Designing a minibinder against a PsbP C-terminal domain-containing protein from Flavobacteriales

The chemical problem at this site was to cover a patch of aromatic and aliphatic side chains while also satisfying the polar groups around it, including an exposed strand edge. The patch belonged to a PsbP C-terminal domain-containing protein from Flavobacteriales, and the binder had 63 residues. All structures and binding effects described here were computed, and would need experiments to confirm them.

Target sequence: MLYAQDNWKTLEQDNYTISYPDTWISSDEKPQPSIRFLLLSEETSGAKDMFRENINLTTENLGDRTISLKEYSEFSIDQVKAQFPSAELISNMTIDLNENKATSIIWKGDFGNNNITLKFRQLFFIKKGTAYALTFSSSEAEFDHYSKIANSIFNSFKIN

Starting binder: MRKRLTAEEAREKLNKAFKEFIEDGNVTEVIIMFSPASDEPLFTFIFKRKDGSKYIIDLYRRR

Computed backbone of the complex, before any changes:
């Protein structure tokens, strides 16, 4: 059970809810208008890479556009590959999560000179004319360490 | 409001900022955010420095 044994907090908004462990921090950083929340991993005294693992949510009102989830997610993937030629798509599948279809992707890439490889897990949803994108961002080195908790946070996401 | 950089300019700034992070130790934390929204940067990178200041780099999608 995703919530049963830990002290978790719930971020509740009119159109969605998400829950996260109280050891994670809900940040006020919103550098772009589409970012609805930013959840930062806990700091640990032993962490070496100083990259702060995080989950953010972005939303986009699609307006008059008729675009499928497949089209939305494919466009996003294409944009990443255009900007990061080193980007490698590791998985791309459709899942059902809390009664919503989602595109689930994992990808990784470098910033050029191979100093740091980053790895991302994303869920894309479209509901009632709004696109939702959950993104877990991590260094590749720490991705597996955080995968179980990041997936538990993702699985708590509900669109009302 | 941050100045919009070309993709090449943004990548050059990113390389320098990651050098500070890895080699010089002046950056203490890096946060990366992704946005698929068409009017916003594809990625925003936040580099926090030892003095508490922030250095933010936006990478926009190619047209």
């Amino acid at each position: 059970m995703l919530y049963a044994q830990d002290n978790w907090k719930t971020l509740e908004q009119d159109n969605y809810t998400i829950s996260y462990p109280d050891t994670w921090i809900s940040s006020d950083e919103k550098p772009q208008p589409s970012i609805r929340f930013l959840l930062l991993s806990e700091e640990t005294s032993g962490a070496k890479d100083m990259f702060r693992e995080n989950i953010n949510l972005t939303t986009e009102n699609l307006g008059d556009r008729t675009i499928s989830l497949k089209e939305y997610s494919e466009f996003s993937i294409d944009q990443v590959k255009a900007q990061f030629p080193s980007a490698e798509l590791i998985s791309n599948m459709t899942i059902d999560l809390n009664e919503n279809k989602a595109t689930s992707i994992i990808w990784k890439g470098d910033f050029g000179n191979n100093n740091i490889t980053l790895k991302f897990r994303q869920l894309f949803f479209i509901k009632k004319g709004t696109a939702y994108a959950l993104t877990f961002s991590s260094s590749e080195a720490e991705f597996d360490h955080y995968s179980k908790i990041a997936n538990s946070i993702f699985n708590s996401f509900k669109i009302n | 409001m941050r100045k919009r950089l070309t993709a090449e300019e943004a990548r050059e700034k990113l390389n320098k900022a990651f050098k500070e992070f890895i080699e010089d130790g002046n950056v203490t934390e890096v946060i990366i955010m992704f946005s698929p929204a068409s009017d916003e940067p594809l990625f925003t990178f936040i580099f926090k420095r030892k003095d508490g200041s922030k250095y933010i780099i936006d990478l926009y999608r190619r047209r």

The binder's first strand paired with the target's backbone, while its helix lay against the target's loops around Met50 and Phe111. Each variant was made from the current lead, the best design up to that point, and compared with it.

Variant 1. The binder with F18L was predicted to be comparable to the starting design. In the helix, Phe18 had rested on the target's Phe111 and Ile116. Leucine kept Ile116 and exchanged Phe111 for Phe51 and Gly112, which suggested that an aromatic ring was not required here. The starting design remained the lead.

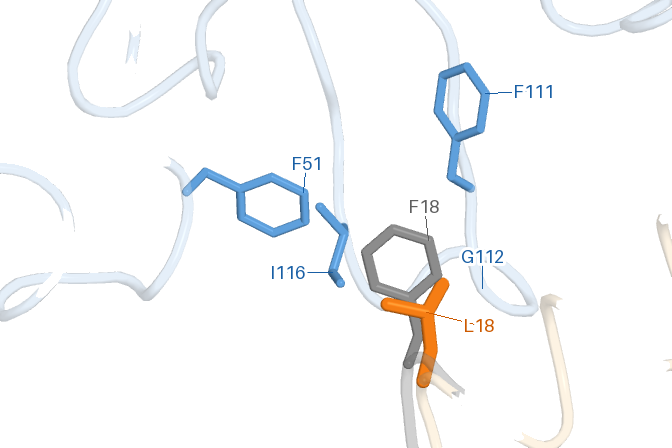
F18L beside target Phe51, Phe111, Gly112 and Ile116, with the old side chain gray, the new one orange and target residues blue. Each close-up shows one of several predicted models, with close polar atoms joined by dashes; some don't hold up in repeat predictions, and the text doesn't count them.

Variant 2. For F45A, the model expected binding to hold. Phe45, on the second strand, had leaned on the target's Phe111, whereas alanine found no lasting partner. That ring contact appeared dispensable, and the lead did not change.

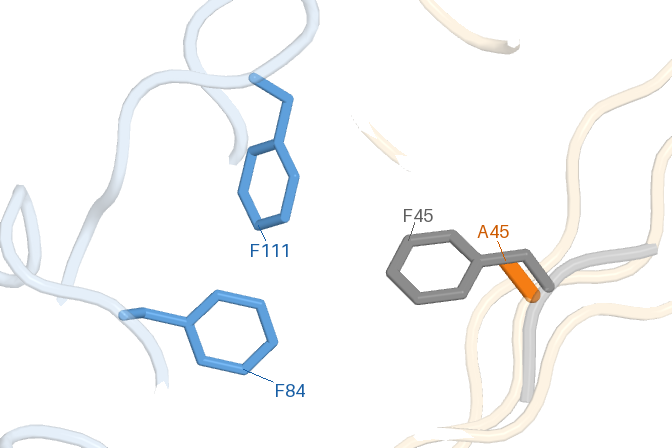
F45A with target Phe84 and Phe111.

Variant 3. On this prediction, F34I/F45V made binding about the same. On the first strand, Phe34 had met the target's Val80, Gln122, Phe124 and Thr135; isoleucine met Trp107 and Phe120 instead. Val45 lost target Phe111. New hydrophobic packing at position 34 may have replaced the old, but the pair was not kept.

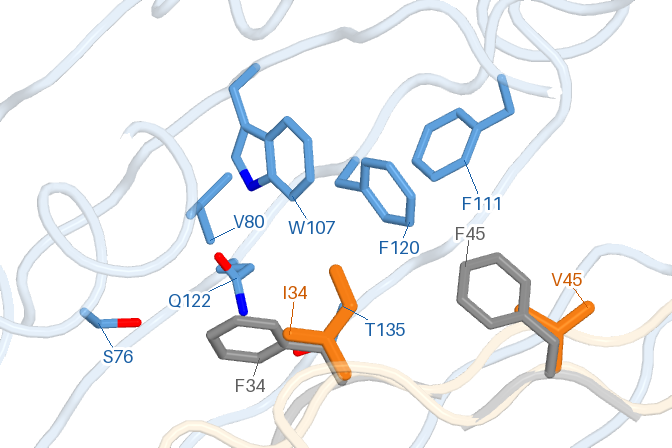
F34I and F45V with target Val80, Trp107, Phe111, Phe120, Gln122 and Thr135.

Variant 4. The F18M/S38V variant was judged an equivalent binder in the model. Met18, like leucine, touched the target's Gly112 and Ile116. In the loop after the first strand, Val38 gave up the hydrogen bonds that serine had made to target Glu60, with no evident net cost. Neither substitution was retained.

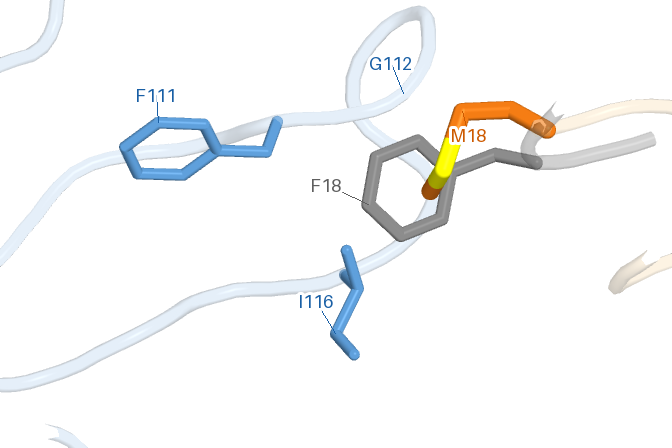
F18M with target Phe111, Gly112 and Ile116.

Variant 5. The predicted outcome of I22E for target engagement was an improvement. Ile22, in the helix, had lain against the target's Asn115 and Ile116, while glutamate only grazed Ile116. The contacts did not explain the gain, although a polar residue may have suited this edge of the interface. This variant became the current lead.

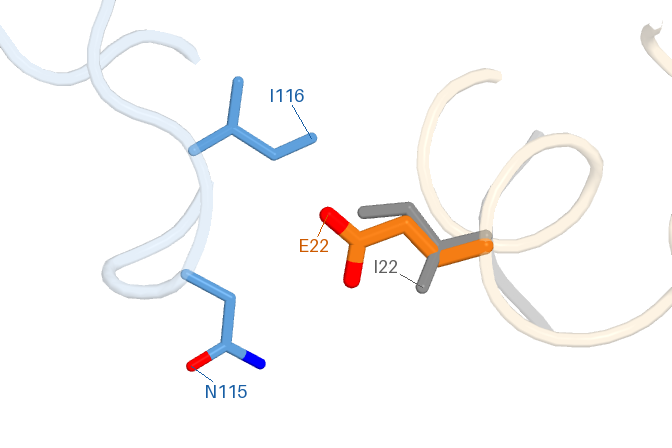
I22E with target Asn115 and Ile116.

Variant 6. The binder with R61K/R62V was a stronger predicted hit than the current lead. In the C-terminal tail, Lys61 kept arginine's contact with the target's Gln79 and added Phe75, plausibly through its hydrocarbon stem. Arg62 had hydrogen-bonded to the backbone of target Ala82; Val62 used its own backbone to bond to Gln79. Binder Phe34 also gained a backbone hydrogen bond to target Asn56. The two substitutions could not be credited separately, and both were carried forward.

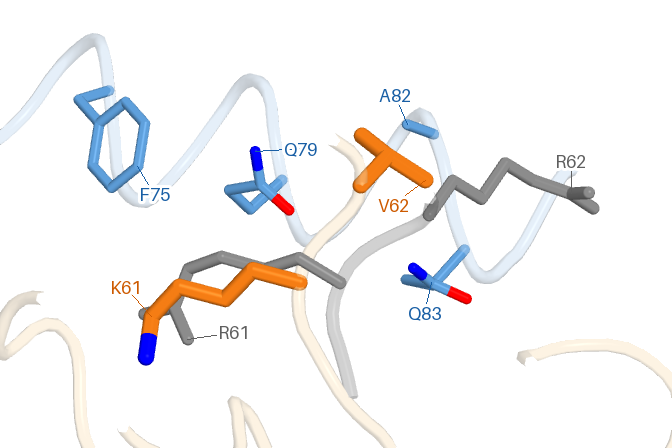
R61K and R62V with target Phe75, Gln79, Ala82 and Gln83.

Variant 7. For K48H, the model expected little change in binding. Lys48, on the second strand, had no consistent target contact, and histidine merely brushed the target's Glu29. The position seemed peripheral, and lysine stayed.

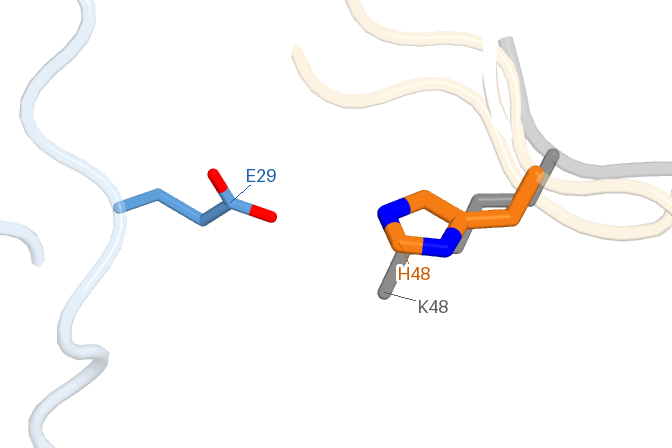
K48H with target Glu29.

Variant 8. On this prediction, I32Q made binding much weaker. Ile32, on the first strand, had packed against the target's Phe51 and Leu118. Glutamine kept Phe51, traded Leu118 for Phe120 and hydrogen-bonded to Ser137, while binder Phe34 lost its backbone bond to target Asn56. Burying an amide among hydrophobic groups probably cost more than the new bonds repaid. The variant was discarded.

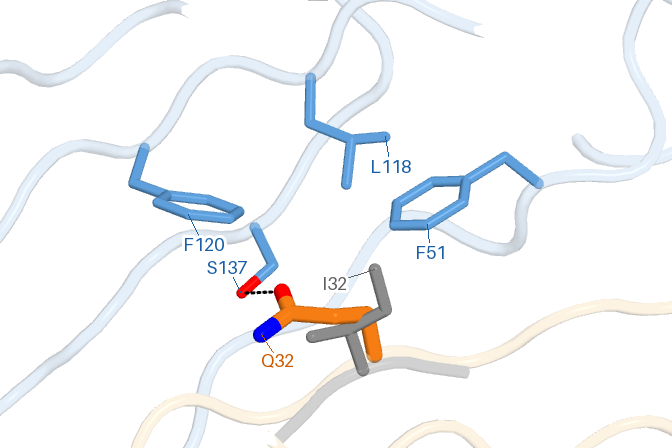
I32Q with target Phe51, Leu118, Phe120 and Ser137.

Variant 9. For I32Q/A37N, the computed verdict was an impaired binder. Gln32 again bonded to the target's Ser137, this time retaining Leu118, and the bond from binder Phe34 to target Asn56 again disappeared. Asn37 touched target Glu60 as alanine had. The loss was smaller than with I32Q alone, for no clear reason, but again pointed to a nonpolar preference at position 32. The lead stood.

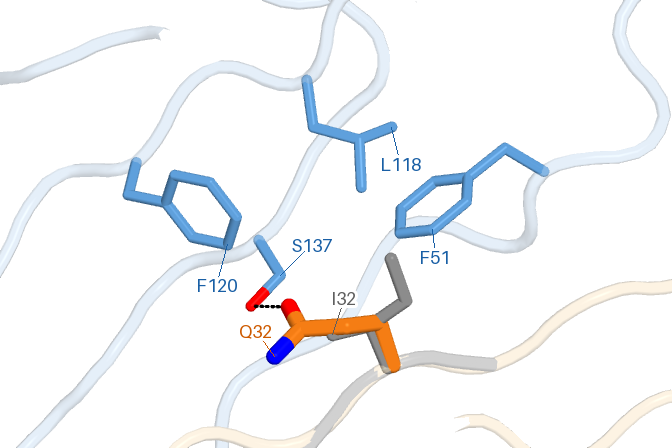
I32Q with target Phe51, Leu118, Phe120 and Ser137.

Variant 10. The predicted outcome of E22K was essentially no change. In the current lead, Glu22 hydrogen-bonded to the target's Asn115; lysine bonded to the backbone of Asn114 and touched Ile116. Since reversing the charge was tolerated, the earlier gain probably reflected polarity more than negative charge. Glutamate was kept.

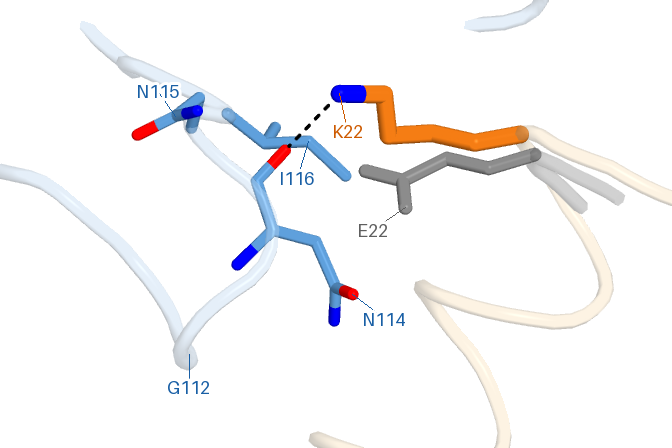
E22K with target Asn114, Asn115 and Ile116.

Variant 11. The binder with R2V/K61R was a far weaker predicted hit than the current lead. Near the N-terminus, Val2 lost arginine's hydrogen bond to the backbone of the target's Pro31. Arg61 kept target Gln79 but lost Phe75, and binder Phe34 no longer bonded to target Asn56. Either substitution could have been responsible, and both were dropped.

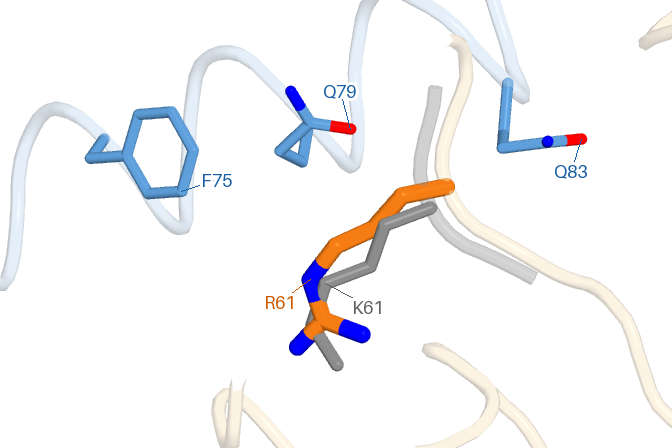
K61R with target Phe75, Gln79 and Gln83.

Variant 12. For A37G/K61R, the model expected binding to fall sharply. Glycine hardly reached the target's Glu60, on which Ala37 had rested, and may have loosened the loop. Arg61 again lacked target Phe75. Its recurrence cast suspicion on arginine without isolating it, and the lead was unchanged.

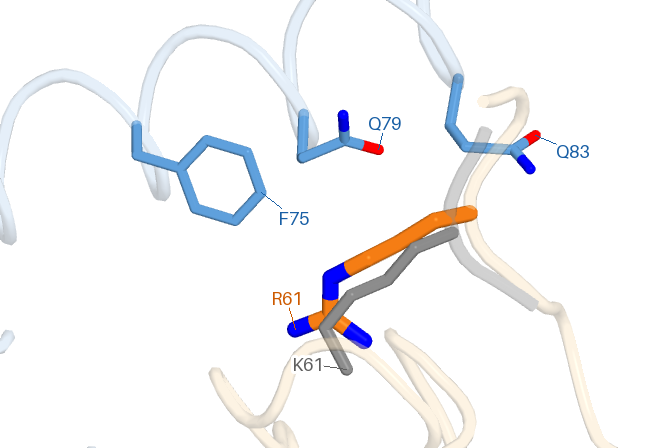
K61R with target Phe75, Gln79 and Gln83.

Variant 13. On this prediction, M33G/K54V left binding much as it was. On the first strand, Met33 had covered the target's Pro31, Ile35, Leu38 and Asn56, and on the third, Lys54 had formed a salt bridge with target Glu29. All these contacts vanished, but the backbones of binder Gly33, Pro41 and Leu42 gained hydrogen bonds to target Gln32, which may have compensated. The pair was not adopted.

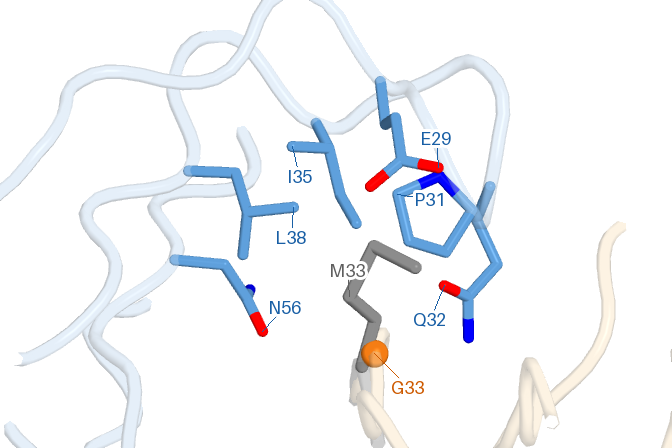
M33G with target Pro31, Gln32, Ile35, Leu38 and Asn56.

Variant 14. The L42Y variant was judged a severely impaired binder in the model. Leu42, on the second strand, had sat against the target's helix at Gln79 and Gln83. Tyrosine contacted Gln79 and Val80 and hydrogen-bonded to Ser76, but binder Arg11 lost a bond to target Gln83 and binder Lys61 lost target Phe75. The larger ring probably disturbed the surrounding fit, so leucine stayed.

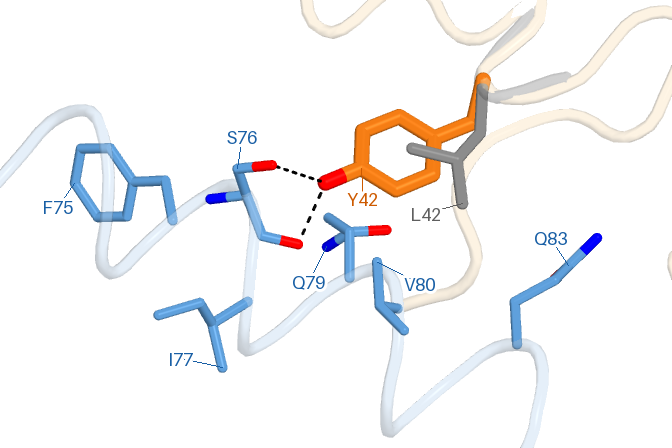
L42Y with target Ser76, Gln79, Val80 and Gln83.

Variant 15. The predicted outcome of K61R/V62L was a loss. Leu62 packed against the target's Ala82 and Gln83 but lacked valine's backbone bond to Gln79, and Arg61 once more missed Phe75. All three variants that restored Arg61 had fared worse, which suggested a preference for lysine, although each carried a second substitution. The lead was retained.

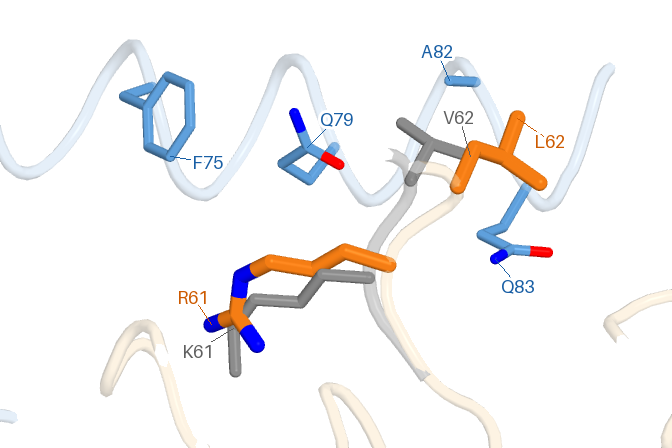
V62L and K61R with target Phe75, Gln79, Ala82 and Gln83.

Variant 16. The binder with T28I/F43I/K48H was predicted to be on a par with the current lead. Position 28 barely reached the target's Met50 with either residue, and His48 again skimmed target Glu29. On the second strand, Phe43 had contacted target Phe84, Trp107 and Phe120; isoleucine contacted Phe84 and Phe111. Binder Ile32 and Phe34 picked up target Phe120 and Trp107, respectively, perhaps covering for the missing ring. None of the three was kept.

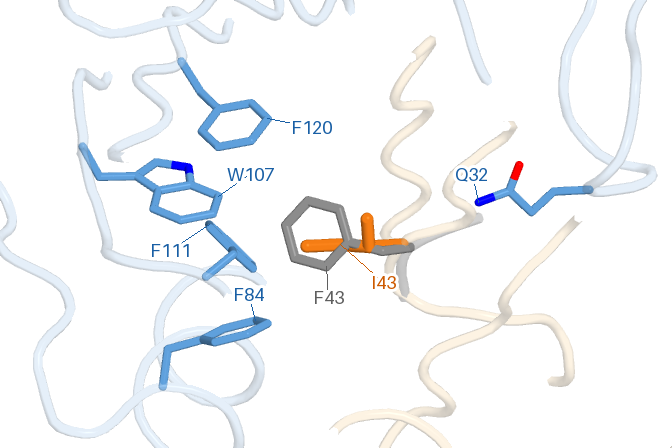
F43I with target Phe84, Trp107, Phe111 and Phe120.

Variant 17. For F18M/I31P, the model expected binding to drop steeply. Met18 moved from the target's Phe111 and Ile116 to Met50, Asn113 and Asn115. Pro31 on the binder lost isoleucine's packing with target Leu38 and Leu40, and neighboring Val30 lost its backbone pairing with target Arg52. Methionine had been tolerated in variant 4, so proline, which lacks a backbone NH and distorts strands, was the likelier cause. The variant was rejected.

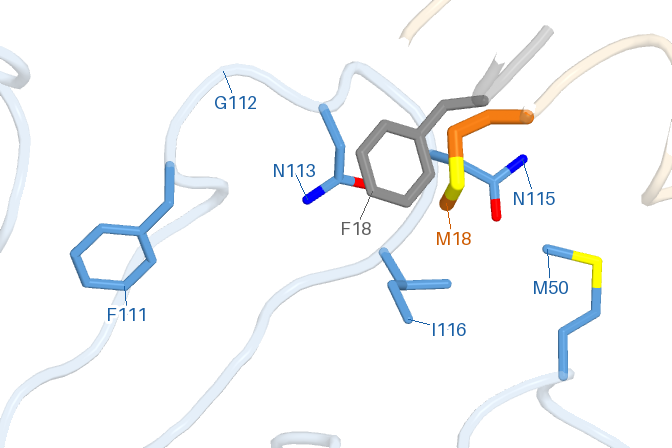
F18M with target Met50, Phe111, Asn113, Asn115 and Ile116.

Variant 18. On this prediction, R11Q/E22D/Y60M made binding stronger. In the helix, Arg11 had hydrogen-bonded to the target's Gln83, whereas glutamine lay against Phe84 and Phe111, and binder Ala7 came into contact with target Gln83 and Phe84. Asp22 lost glutamate's bond to target Asn115, and Met60 preserved tyrosine's backbone bond to target Gln83. Closer seating of the helix was a plausible explanation, though no substitution was isolated. All three entered the current lead.

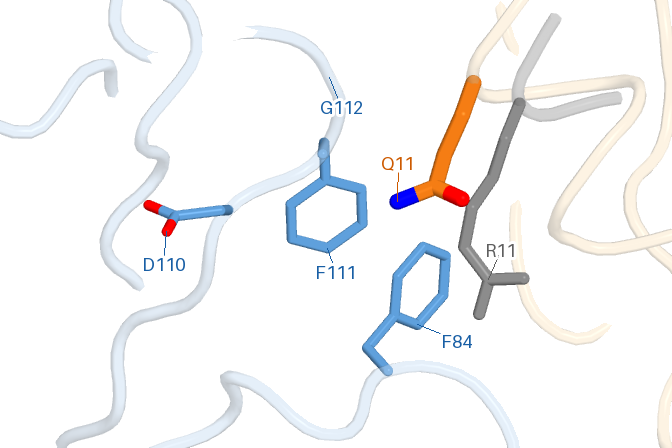
R11Q with target Phe84, Asp110, Phe111 and Gly112, the old binder laid onto the new pose.

Variant 19. For Q11L, the computed verdict was a poorer binder. Leucine kept the target's Phe84 and Phe111 and added Gly112, but binder Ala7 lost target Phe84, and binder Arg2 lost its packing on target Pro31. The branched side chain may have shifted the helix, so greater hydrophobicity did not help. Glutamine stayed.

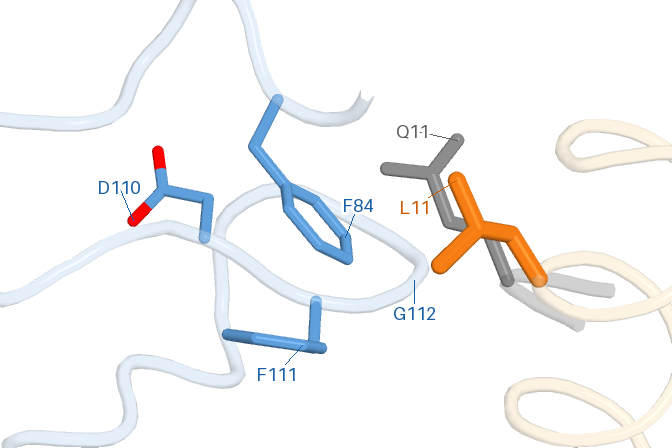
Q11L with target Phe84, Asp110, Phe111 and Gly112.

The best design overall was variant 18, which differed from the start by R11Q/I22D/Y60M/R61K/R62V. It was predicted to bind far better than the starting design, and its interface was modelled with confidence.

Final binder: MRKRLTAEEAQEKLNKAFKEFDEDGNVTEVIIMFSPASDEPLFTFIFKRKDGSKYIIDLMKVR

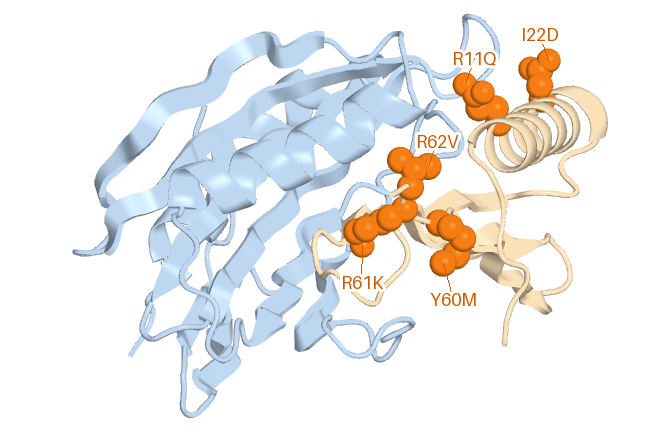
The final complex, with the target pale blue, the binder pale orange and side chains that differ from the start as orange spheres.

Taken together, the predictions favored an intact first strand on the binder, with backbone hydrogen bonds from Val30, Ile32 and Phe34 to the target's Met50, Arg52, Asn54 and Asn56. They favored a strand-forming residue such as isoleucine at binder position 31, and a nonpolar one at 32 against target Phe51 and Leu118. Binder positions 18, 34 and 43 carried hydrophobic packing, but accepted non-aromatic replacements in some variants, while the side chains at 33, 45 and 48 appeared less critical.

Around this core, the predictions favored leucine at binder position 42 against the target's helix, glutamine over leucine at 11 beside target Phe84 and Phe111, and a polar residue of either charge at 22. Lys61 with Val62 was the preferred tail near target Gln79, although its contact with target Phe75 did not persist in the final design. The substitutions to avoid were glutamine at 32 and tyrosine at 42, and probably proline at 31 and arginine at 61. At both 32 and 42, extra hydrogen bonds came with weaker predicted binding, which suggested that a side chain had to suit its surroundings before such bonds could help.